# Side-chain replacements in a nanobody against a fungal peroxiredoxin

The target was a thioredoxin-dependent peroxiredoxin, a peroxide-reducing enzyme, from the Leotiomyceta fungi. Its site combined a largely hydrophobic patch of helix and strand with polar and charged loops.

Target sequence: MLPKRSPRSEAGVVLFTYPKASTPGCTTQVCLFRDSYEPLTATGLAIHGLSADSTKANTTFKEKKELPYPLLCDPQRTLIGAIGLKKAPSGTQRGVFVVNKEGKILAAEPGGPAATVEVVKKLVEELSKGEAEGAKE

Starting nanobody (VHH): EVQLQESGGGLVQAGGSLRLSCAASGRTFSTLLMGWFRQAPGKEREFVAEIFPGVDLAYYADSVKGRFTISRDNAKNTVYLQMNSLKPEDTAVYYCAATELYSDYYLYWGQGTQVTVSS

Folding the sequences together gives this model.
């Protein structure tokens, strides 16, 4: 039997994508994730922003908006493309990709700033209900 | 289809270092999730490390965190495992593995390379 993808630490992984650091829509999105950070990570999900910006641009963006999570720099859009959020002819589609600690993909979809946060909020609710149901046994 | 070949295993004293290499051939290496696993005699194969394509994101088993470092060189189609502060408990056959991000399983595996850490 082939082993499953590695169990990451206790955290599943959230990758939300944005087209360009420090622009209005991207600022809205990162601040929404920041402002909901504690409830979004309550079930062990680790939040990461993902864009093709330079290390300097993403560092500035993270510091100025006081983000409690990392911003990953993918200038060649390698990871962005691998999760299906590359935008033709060149660019990054705003979206969200979520994989749990067992490696199962829970979400992979484009969306606006608020929609990407709402996808994660819904997944957290579903994960919490599953744990509560298991605990009643 | 991707073919993987490990190298760099051998015998080393406890506290020593080794660097394992995994050369990939076939389809596009640069977009694959790459990982290392190990299997000691009588034990199940266990996760050691993995590295995402395109970004500085890697994960490690708790037992090796701080001692091992996974890295990749897309120009050489090669992934590395730098193993420092080796312990006898690290003795195992080490396997390189690869998969696409949308797969739930590592699909491609190397033949394995033996690492033996003597006390």
């Amino acid at each position: 039997m082939l082993p499953k993808r590695s169990p990451r630490s206790e955290a599943g992984v959230v990758l939300f994508t944005y087209p360009k650091a420090s622009t209005p829509g991207c600022t809205t999105q990162v601040c929404l994730f920041r402002d909901s950070y504690e409830p979004l990570t309550a079930t062990g999900l680790a939040i990461h922003g993902l864009s093709a910006d330079s290390t300097k641009a993403n560092t500035t963006f993270k510091e100025k908006k006081e983000l409690p999570y990392p911003l990953l720099c993918d200038p060649q859009r390698t990871l962005i493309g691998a999760i299906g959020l590359k935008k033709a002819p060149s660019g990054t589609q705003r979206g969200v990709f979520v994989v749990n600690k067992e490696g199962k993909i829970l979400a992979a979809e484009p969306g606006g700033p608020a929609a990407t946060v709402e996808v994660v909020k819904k997944l957290v609710e579903e994960l919490s209900k599953g744990e509560a149901e298991g605990a009643k046994e | 289809e991707v073919q993987l070949q490990e190298s760099g295993g051998g015998l080393v004293q406890a506290g020593g270092s080794l660097r394992l290499s995994c050369a990939a051939s076939g389809r596009t290496f640069s977009t694959l999730l790459m990982g290392w696993f190990r299997q000691a005699p009588g034990k199940e194969r266990e996760f050691v490390a993995e590295i995402f394509p395109g970004v500085d994101l890697a994960y490690y088993a708790d037992s090796v965190k701080g001692r091992f470092t996974i890295s990749r060189d897309n120009a050489k189609n090669t992934v590395y495992l730098q193993m420092n502060s080796l312990k006898p408990e690290d003795t195992a056959v080490y396997y390189c593995a690869a998969t696409e991000l949308y797969s739930d399983y590592y699909l491609y595996w190397g033949q394995g390379t033996q690492v033996t850490v003597s006390s």

All structures and binding outcomes here were computed, and none was measured. Numbering is sequential along each chain and follows no antibody scheme.

Initially, the binder's CDR2 loop lay against target Leu72 and Leu79, and CDR3 reached target Ala82, Ile83 and Phe97. Several binder residues also held the target's N-terminal segment, from Pro3 to Arg8. Each trial was made from, and compared with, the working design, the best one so far.

## Trial 1: Val55Asn

Val55Asn was predicted to weaken binding greatly. In CDR2, the valine had rested on target Leu72, Asp74 and Leu79, and the variant could not be placed reliably. A polar amide probably suited these leucines poorly.

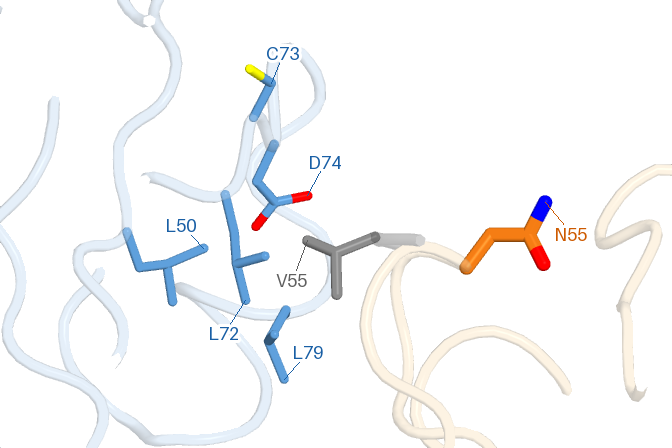
Val55Asn near target Leu72, Asp74 and Leu79, with the old side chain gray, the new one orange and target residues blue. Dashes in these pictures mark polar contacts in a single prediction; only those that persist from model to model count as bonds in the text.

## Trial 2: Gly54Ser

With Gly54Ser, the nanobody was predicted to bind much more weakly. This CDR2 glycine had only grazed target Cys73, Asp74, Thr78 and Leu79, and no dependable complex emerged with serine. Such light contacts explained little, though the loop may have needed glycine's backbone freedom.

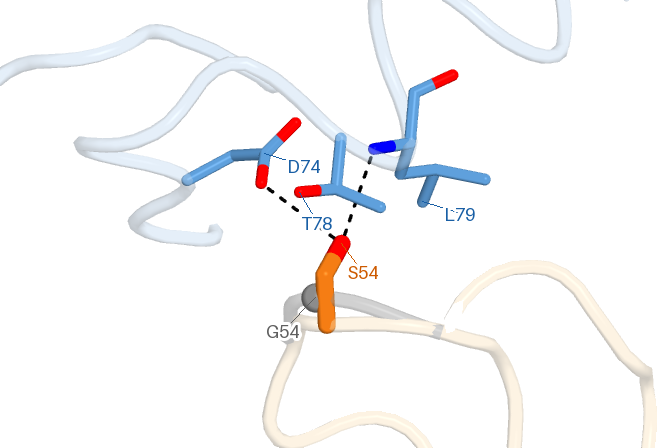
Gly54Ser beside target Asp74, Thr78 and Leu79.

## Trial 3: Thr31Val, Glu50His and Gly54Lys

Thr31Val, Glu50His and Gly54Lys made binding far less likely, by the model. Binder Glu50 had formed a hydrogen bond to target Ser6 and a salt bridge with Arg8, while CDR1's Thr31 had skimmed target Thr78 and Ala82. The new pose was uncertain, and losing Gly54 might alone have been enough.

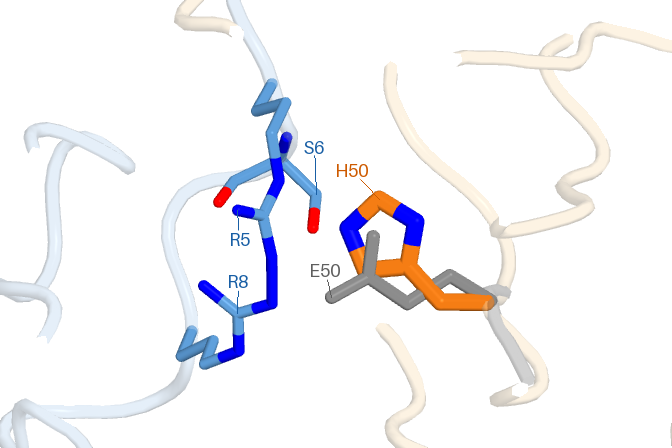
Glu50His overlaid on the earlier pose, with target Arg5, Ser6 and Arg8.

## Trial 4: Pro53Gly, Leu57Phe and Tyr102Ser

Pro53Gly, Leu57Phe and Tyr102Ser were predicted to weaken binding sharply, leaving no trustworthy pose. The proline had contacted target Leu79, and the leucine target His48. The tyrosine had covered target Ile83, Phe97, Ile105 and Ala108 and hydrogen-bonded to the Ile83 backbone. Lost packing and a looser CDR2 were both plausible causes.

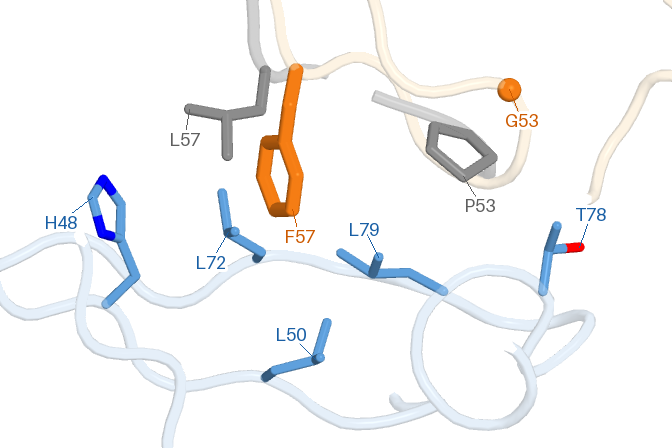
Leu57Phe and Pro53Gly overlaid on the earlier pose, near target His48, Leu72 and Leu79.

## Trial 5: Phe52Ser

The Phe52Ser variant was predicted to bind far more weakly. The CDR2 ring had lain against target Arg8 and Leu79, and without it the binder's placement was unresolved. Small, polar serine presumably could not cover that surface.

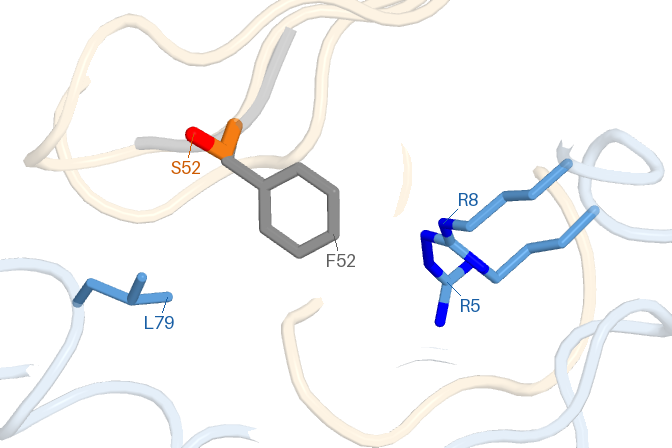
Phe52Ser overlaid on the earlier pose, with target Arg5, Arg8 and Leu79.

## Trial 6: Glu50Arg

Glu50Arg was predicted to strengthen binding and entered the working design. Whereas glutamate had engaged target Ser6 and Arg8, arginine hydrogen-bonded to the backbone of target Asn100 and Lys101 and leaned on Lys101.

The pose shifted. Binder Phe52 gained target Val99 and Val13, and binder Leu101 gained target Phe97. In exchange, binder Phe47 left target Ser6, binder Tyr59 left target Arg8, and binder Tyr102 lost its hydrogen bond to target Ile83. Reversing the charge may have released the N-terminal segment and let the nanobody settle onto the hydrophobic strands.

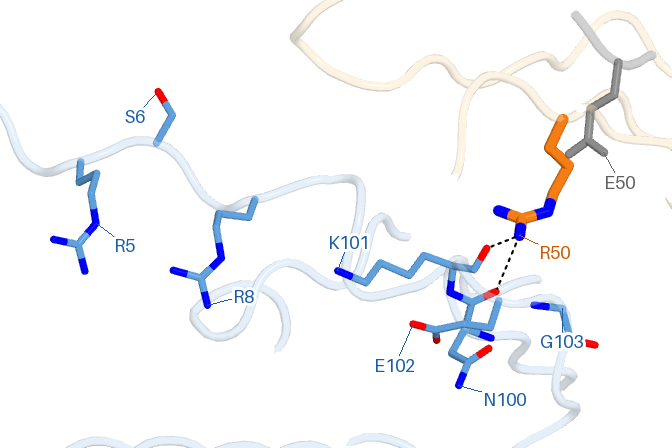
Glu50Arg with target Ser6, Arg8, Asn100 and Lys101.

## Trial 7: Arg50Tyr, Leu57Asn and Leu101Met

With Arg50Tyr, Leu57Asn and Leu101Met, the nanobody was much less likely to bind, by the model. The arginine had held the target's Lys101 loop, binder Leu57 had met target His48, and binder Leu101 had covered target Ala82, Ile83 and Phe97. No credible complex remained, and the three effects could not be separated.

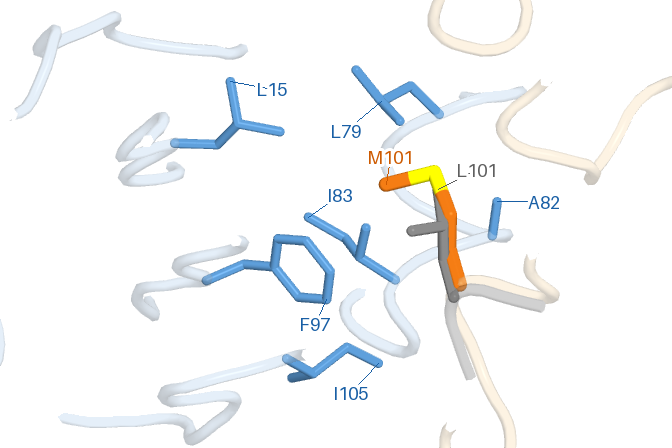
Leu101Met overlaid on the earlier pose, among target Ala82, Ile83 and Phe97.

## Trial 8: Leu101Trp

Leu101Trp was predicted to weaken binding severely. The CDR3 leucine had fitted against target Ala82, Ile83 and Phe97, whereas tryptophan gave no clear arrangement. Although hydrophobic, the indole was probably too bulky for this junction of helix and strand.

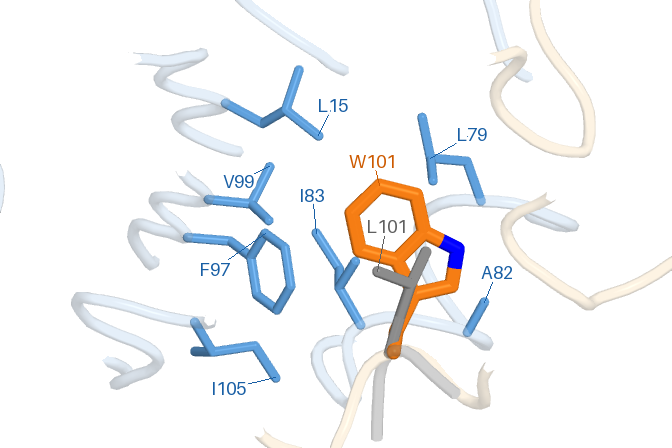
Leu101Trp among target Leu79, Ala82, Ile83 and Phe97.

## Trial 9: Leu33Thr

The Leu33Thr variant was predicted to bind much more weakly, and its pose was doubtful. This CDR1 leucine had merely brushed target Val99, too little to explain the loss. It may have supported the neighboring binder loops.

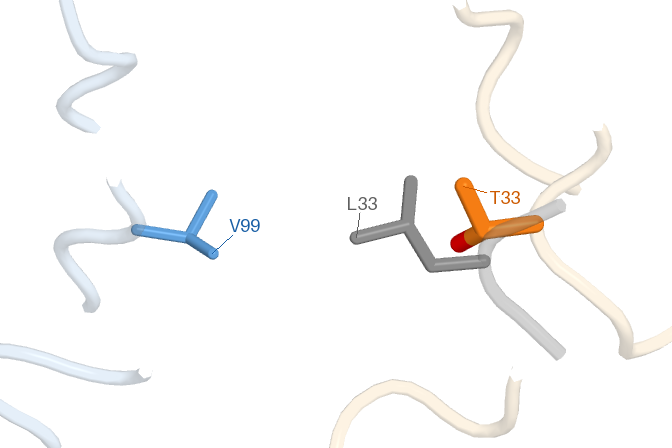
Leu33Thr beside target Val99.

## Trial 10: Pro53Phe and Leu57Trp

Pro53Phe and Leu57Trp made binding far less likely, by the model. The original residues had sat on target Leu79 and His48, respectively, and the new contacts could not be established. Two large rings may have crowded CDR2, or the loop may have missed proline's rigidity.

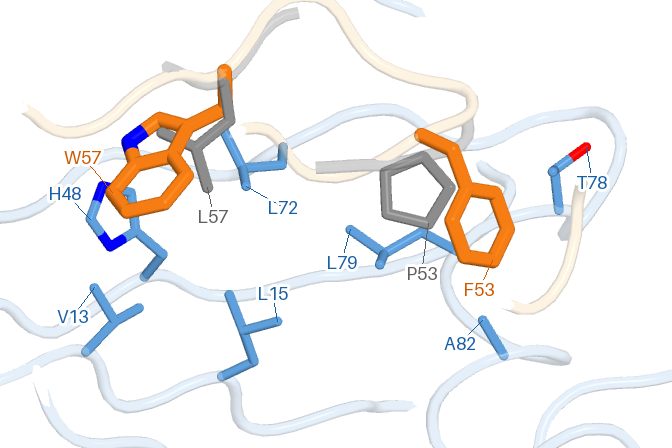
Leu57Trp and Pro53Phe near target His48, Leu72 and Leu79.

## Trial 11: Pro53Met and Leu101Ile

Pro53Met with Leu101Ile was predicted to weaken binding greatly. Proline had met target Leu79, and leucine target Ala82, Ile83 and Phe97, but the variant had no convincing placement. Both replacements were hydrophobic, suggesting that shape mattered at one position or both.

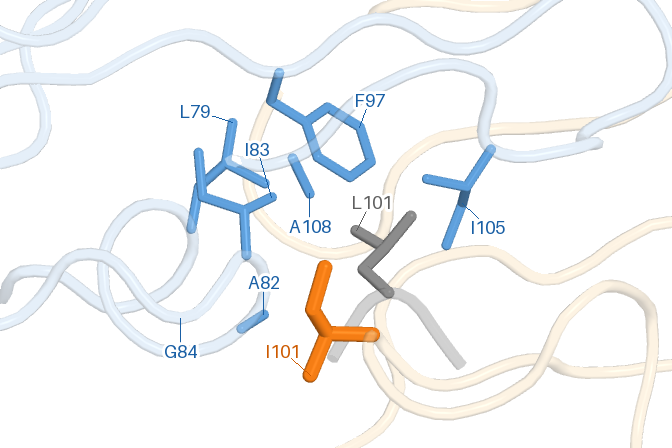
Leu101Ile with target Ala82, Ile83 and Phe97.

## Trial 12: Gly54Pro, Leu57Phe and Tyr105Leu

The variant carrying Gly54Pro, Leu57Phe and Tyr105Leu was predicted to bind far more weakly, in no settled orientation. Binder Tyr105 had lain along target Gly103, Lys104 and Ile105, and binder Leu57 against target His48. Either contact could have suffered, or proline could have distorted CDR2.

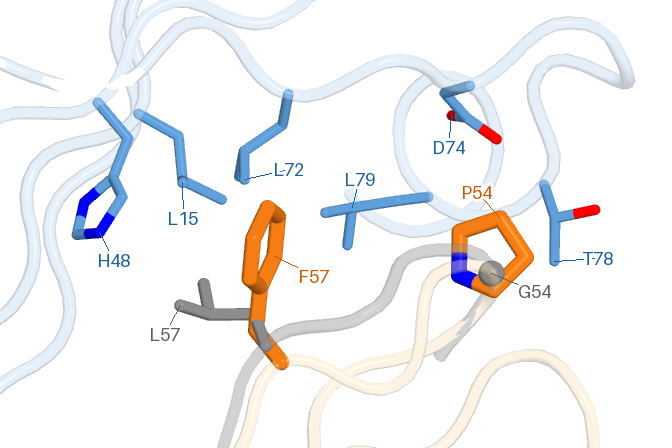
Leu57Phe and Gly54Pro overlaid on the earlier pose, near target His48, Asp74 and Leu79.

## Trial 13: Gly54Tyr, Tyr59Leu and Leu101Val

Gly54Tyr, Tyr59Leu and Leu101Val left the nanobody much less likely to bind, by the model, and without a reliable pose. Binder Tyr59 had touched target Val13, Ala46 and His48, hydrogen-bonding to the histidine. Leucine lacked that hydroxyl, but bulk at position 54 or shorter reach at 101 was also a plausible cause.

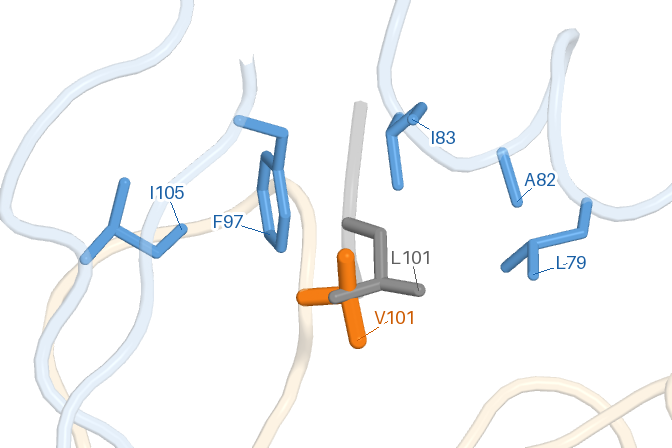
Leu101Val facing target Ala82, Ile83 and Phe97.

## Trial 14: Leu33Phe and Tyr105Phe

Leu33Phe and Tyr105Phe were predicted to weaken binding. In a shifted pose, binder Phe33 reached target Leu79 and Ala82, while binder Phe105 kept none of tyrosine's contacts with target Gly103 to Ile105. Binder Tyr102 also lost a backbone hydrogen bond to target Ala82. Binder Leu57 gained target Leu72, and binder Asp104 a backbone hydrogen bond to target Lys104, apparently without compensating.

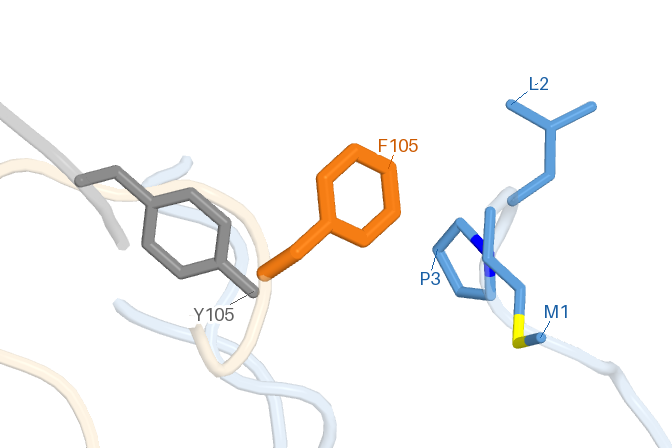
Tyr105Phe near target Met1, Leu2 and Pro3, with the old binder overlaid on the new pose.

## Trial 15: Arg50His and Leu57Thr

With Arg50His and Leu57Thr, the nanobody was predicted to bind much more weakly and could not be positioned with confidence. Histidine, shorter and mostly neutral, may have missed arginine's bonds to target Asn100 and Lys101. Threonine also offered less surface than leucine to target His48.

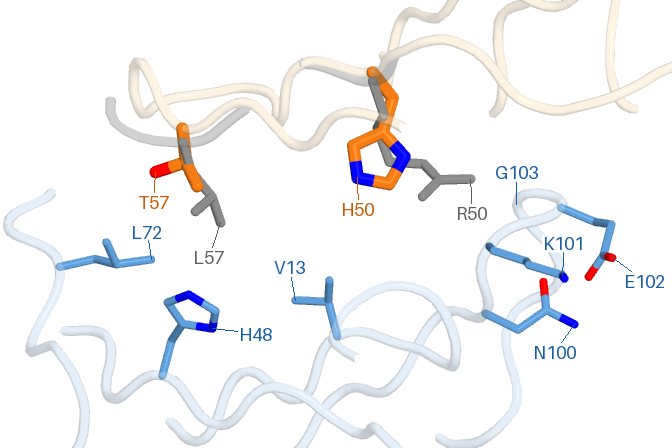
Arg50His and Leu57Thr overlaid on the earlier pose, with target His48, Asn100 and Lys101.

## Trial 16: Arg50Lys and Tyr59Thr

With Arg50Lys and Tyr59Thr, the nanobody was predicted to bind more tightly, and both were carried forward. Lysine gave up arginine's hydrogen bonds and only grazed target Val13, Asn100 and Lys101. Threonine lost tyrosine's contacts with target Ala46 and His48 and just reached Val13. Meanwhile, binder Leu57 gained target Leu72. The contacts did not readily explain the gain, though smaller side chains may have let CDR2 seat better.

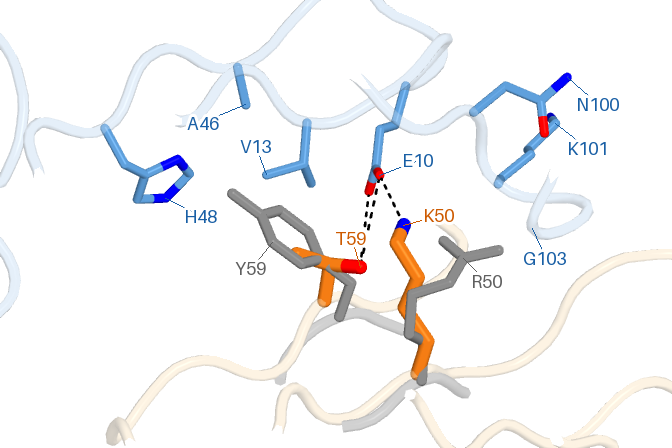
Arg50Lys and Tyr59Thr near target Glu10, Val13, His48 and Lys101.

## Trial 17: Lys50Glu

Lys50Glu was predicted to weaken binding, so lysine stayed. Glutamate exchanged lysine's light contacts for the original salt bridge with target Arg8, and the pose moved. Binder Phe47 went from target Lys101 to Pro7 and Arg8, binder Phe37 lost target Glu102, and binder Phe52 lost target Leu15. Binder Asp62 also approached the like-charged target Glu10. The salt bridge seemed to favor a poorer overall fit.

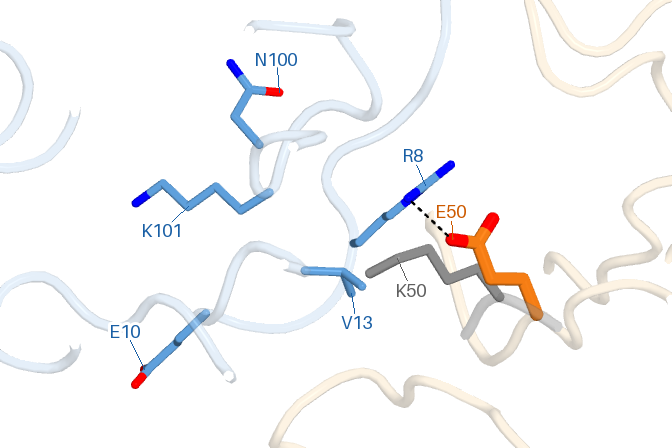
Lys50Glu with target Arg8, Glu10 and Lys101.

## Trial 18: Ala58Ser, Tyr102Ala and Asp104Ser

Ala58Ser, Tyr102Ala and Asp104Ser were predicted to strengthen binding, and all were kept. Binder Tyr102 had by then rested on target Gly84, whereas Ala102 made a backbone-to-backbone hydrogen bond with target Ala82. Binder positions 58 and 104 had no persistent target contact before or after. Removing the ring may have eased CDR3's approach to the helix, but no replacement was tested alone.

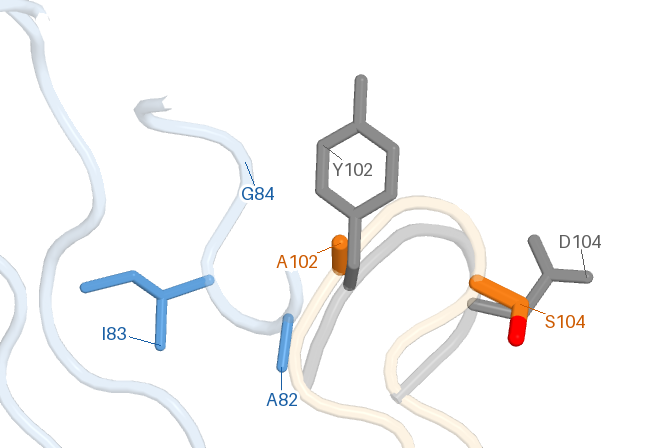
Tyr102Ala and Asp104Ser with target Ala82, Ile83 and Gly84.

## The final design

The best design came from trial 18: EVQLQESGGGLVQAGGSLRLSCAASGRTFSTLLMGWFRQAPGKEREFVAKIFPGVDLSTYADSVKGRFTISRDNAKNTVYLQMNSLKPEDTAVYYCAATELASSYYLYWGQGTQVTVSS

It carried Glu50Lys, Ala58Ser, Tyr59Thr, Tyr102Ala and Asp104Ser, and was predicted to bind far more tightly than the start, through a confidently modelled interface. In this complex, binder Lys50 formed a salt bridge with target Glu10, binder Thr59 hydrogen-bonded to the same glutamate, and binder Asp62 hydrogen-bonded to target Ser9.

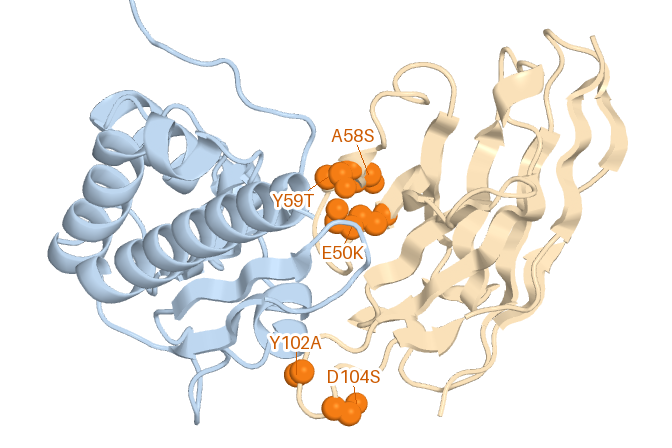
The final complex, with the target pale blue, the binder pale orange and side chains that differ from the start as orange spheres.

## What this target wants from a binder

The predictions favored a closely fitted hydrophobic center. Binder Phe52 supplied an aromatic ring over target Val13, Leu15, Leu79 and Val99. Binder Pro53, Val55 and Leu57 spread compact nonpolar side chains across target Leu79, Leu72 and His48, and binder Leu101 matched target Ala82, Ile83 and Phe97. Around them, binder Leu33, Phe37, Phe47 and Tyr105 met target Val99, Glu102, Lys101 and Ile105, respectively.

At the rim, the predictions preferred a long, positive side chain at binder position 50. Small residues at 59 and 102 were also favored, though only in combinations and after position 50 had become positive.

They disfavored glutamate at binder position 50, small polar residues at 33, 52 or 55, and tryptophan at 101. Every variant that replaced Gly54 also fared poorly, as did those altering Pro53, Leu57 or Tyr105, although those three were never changed alone.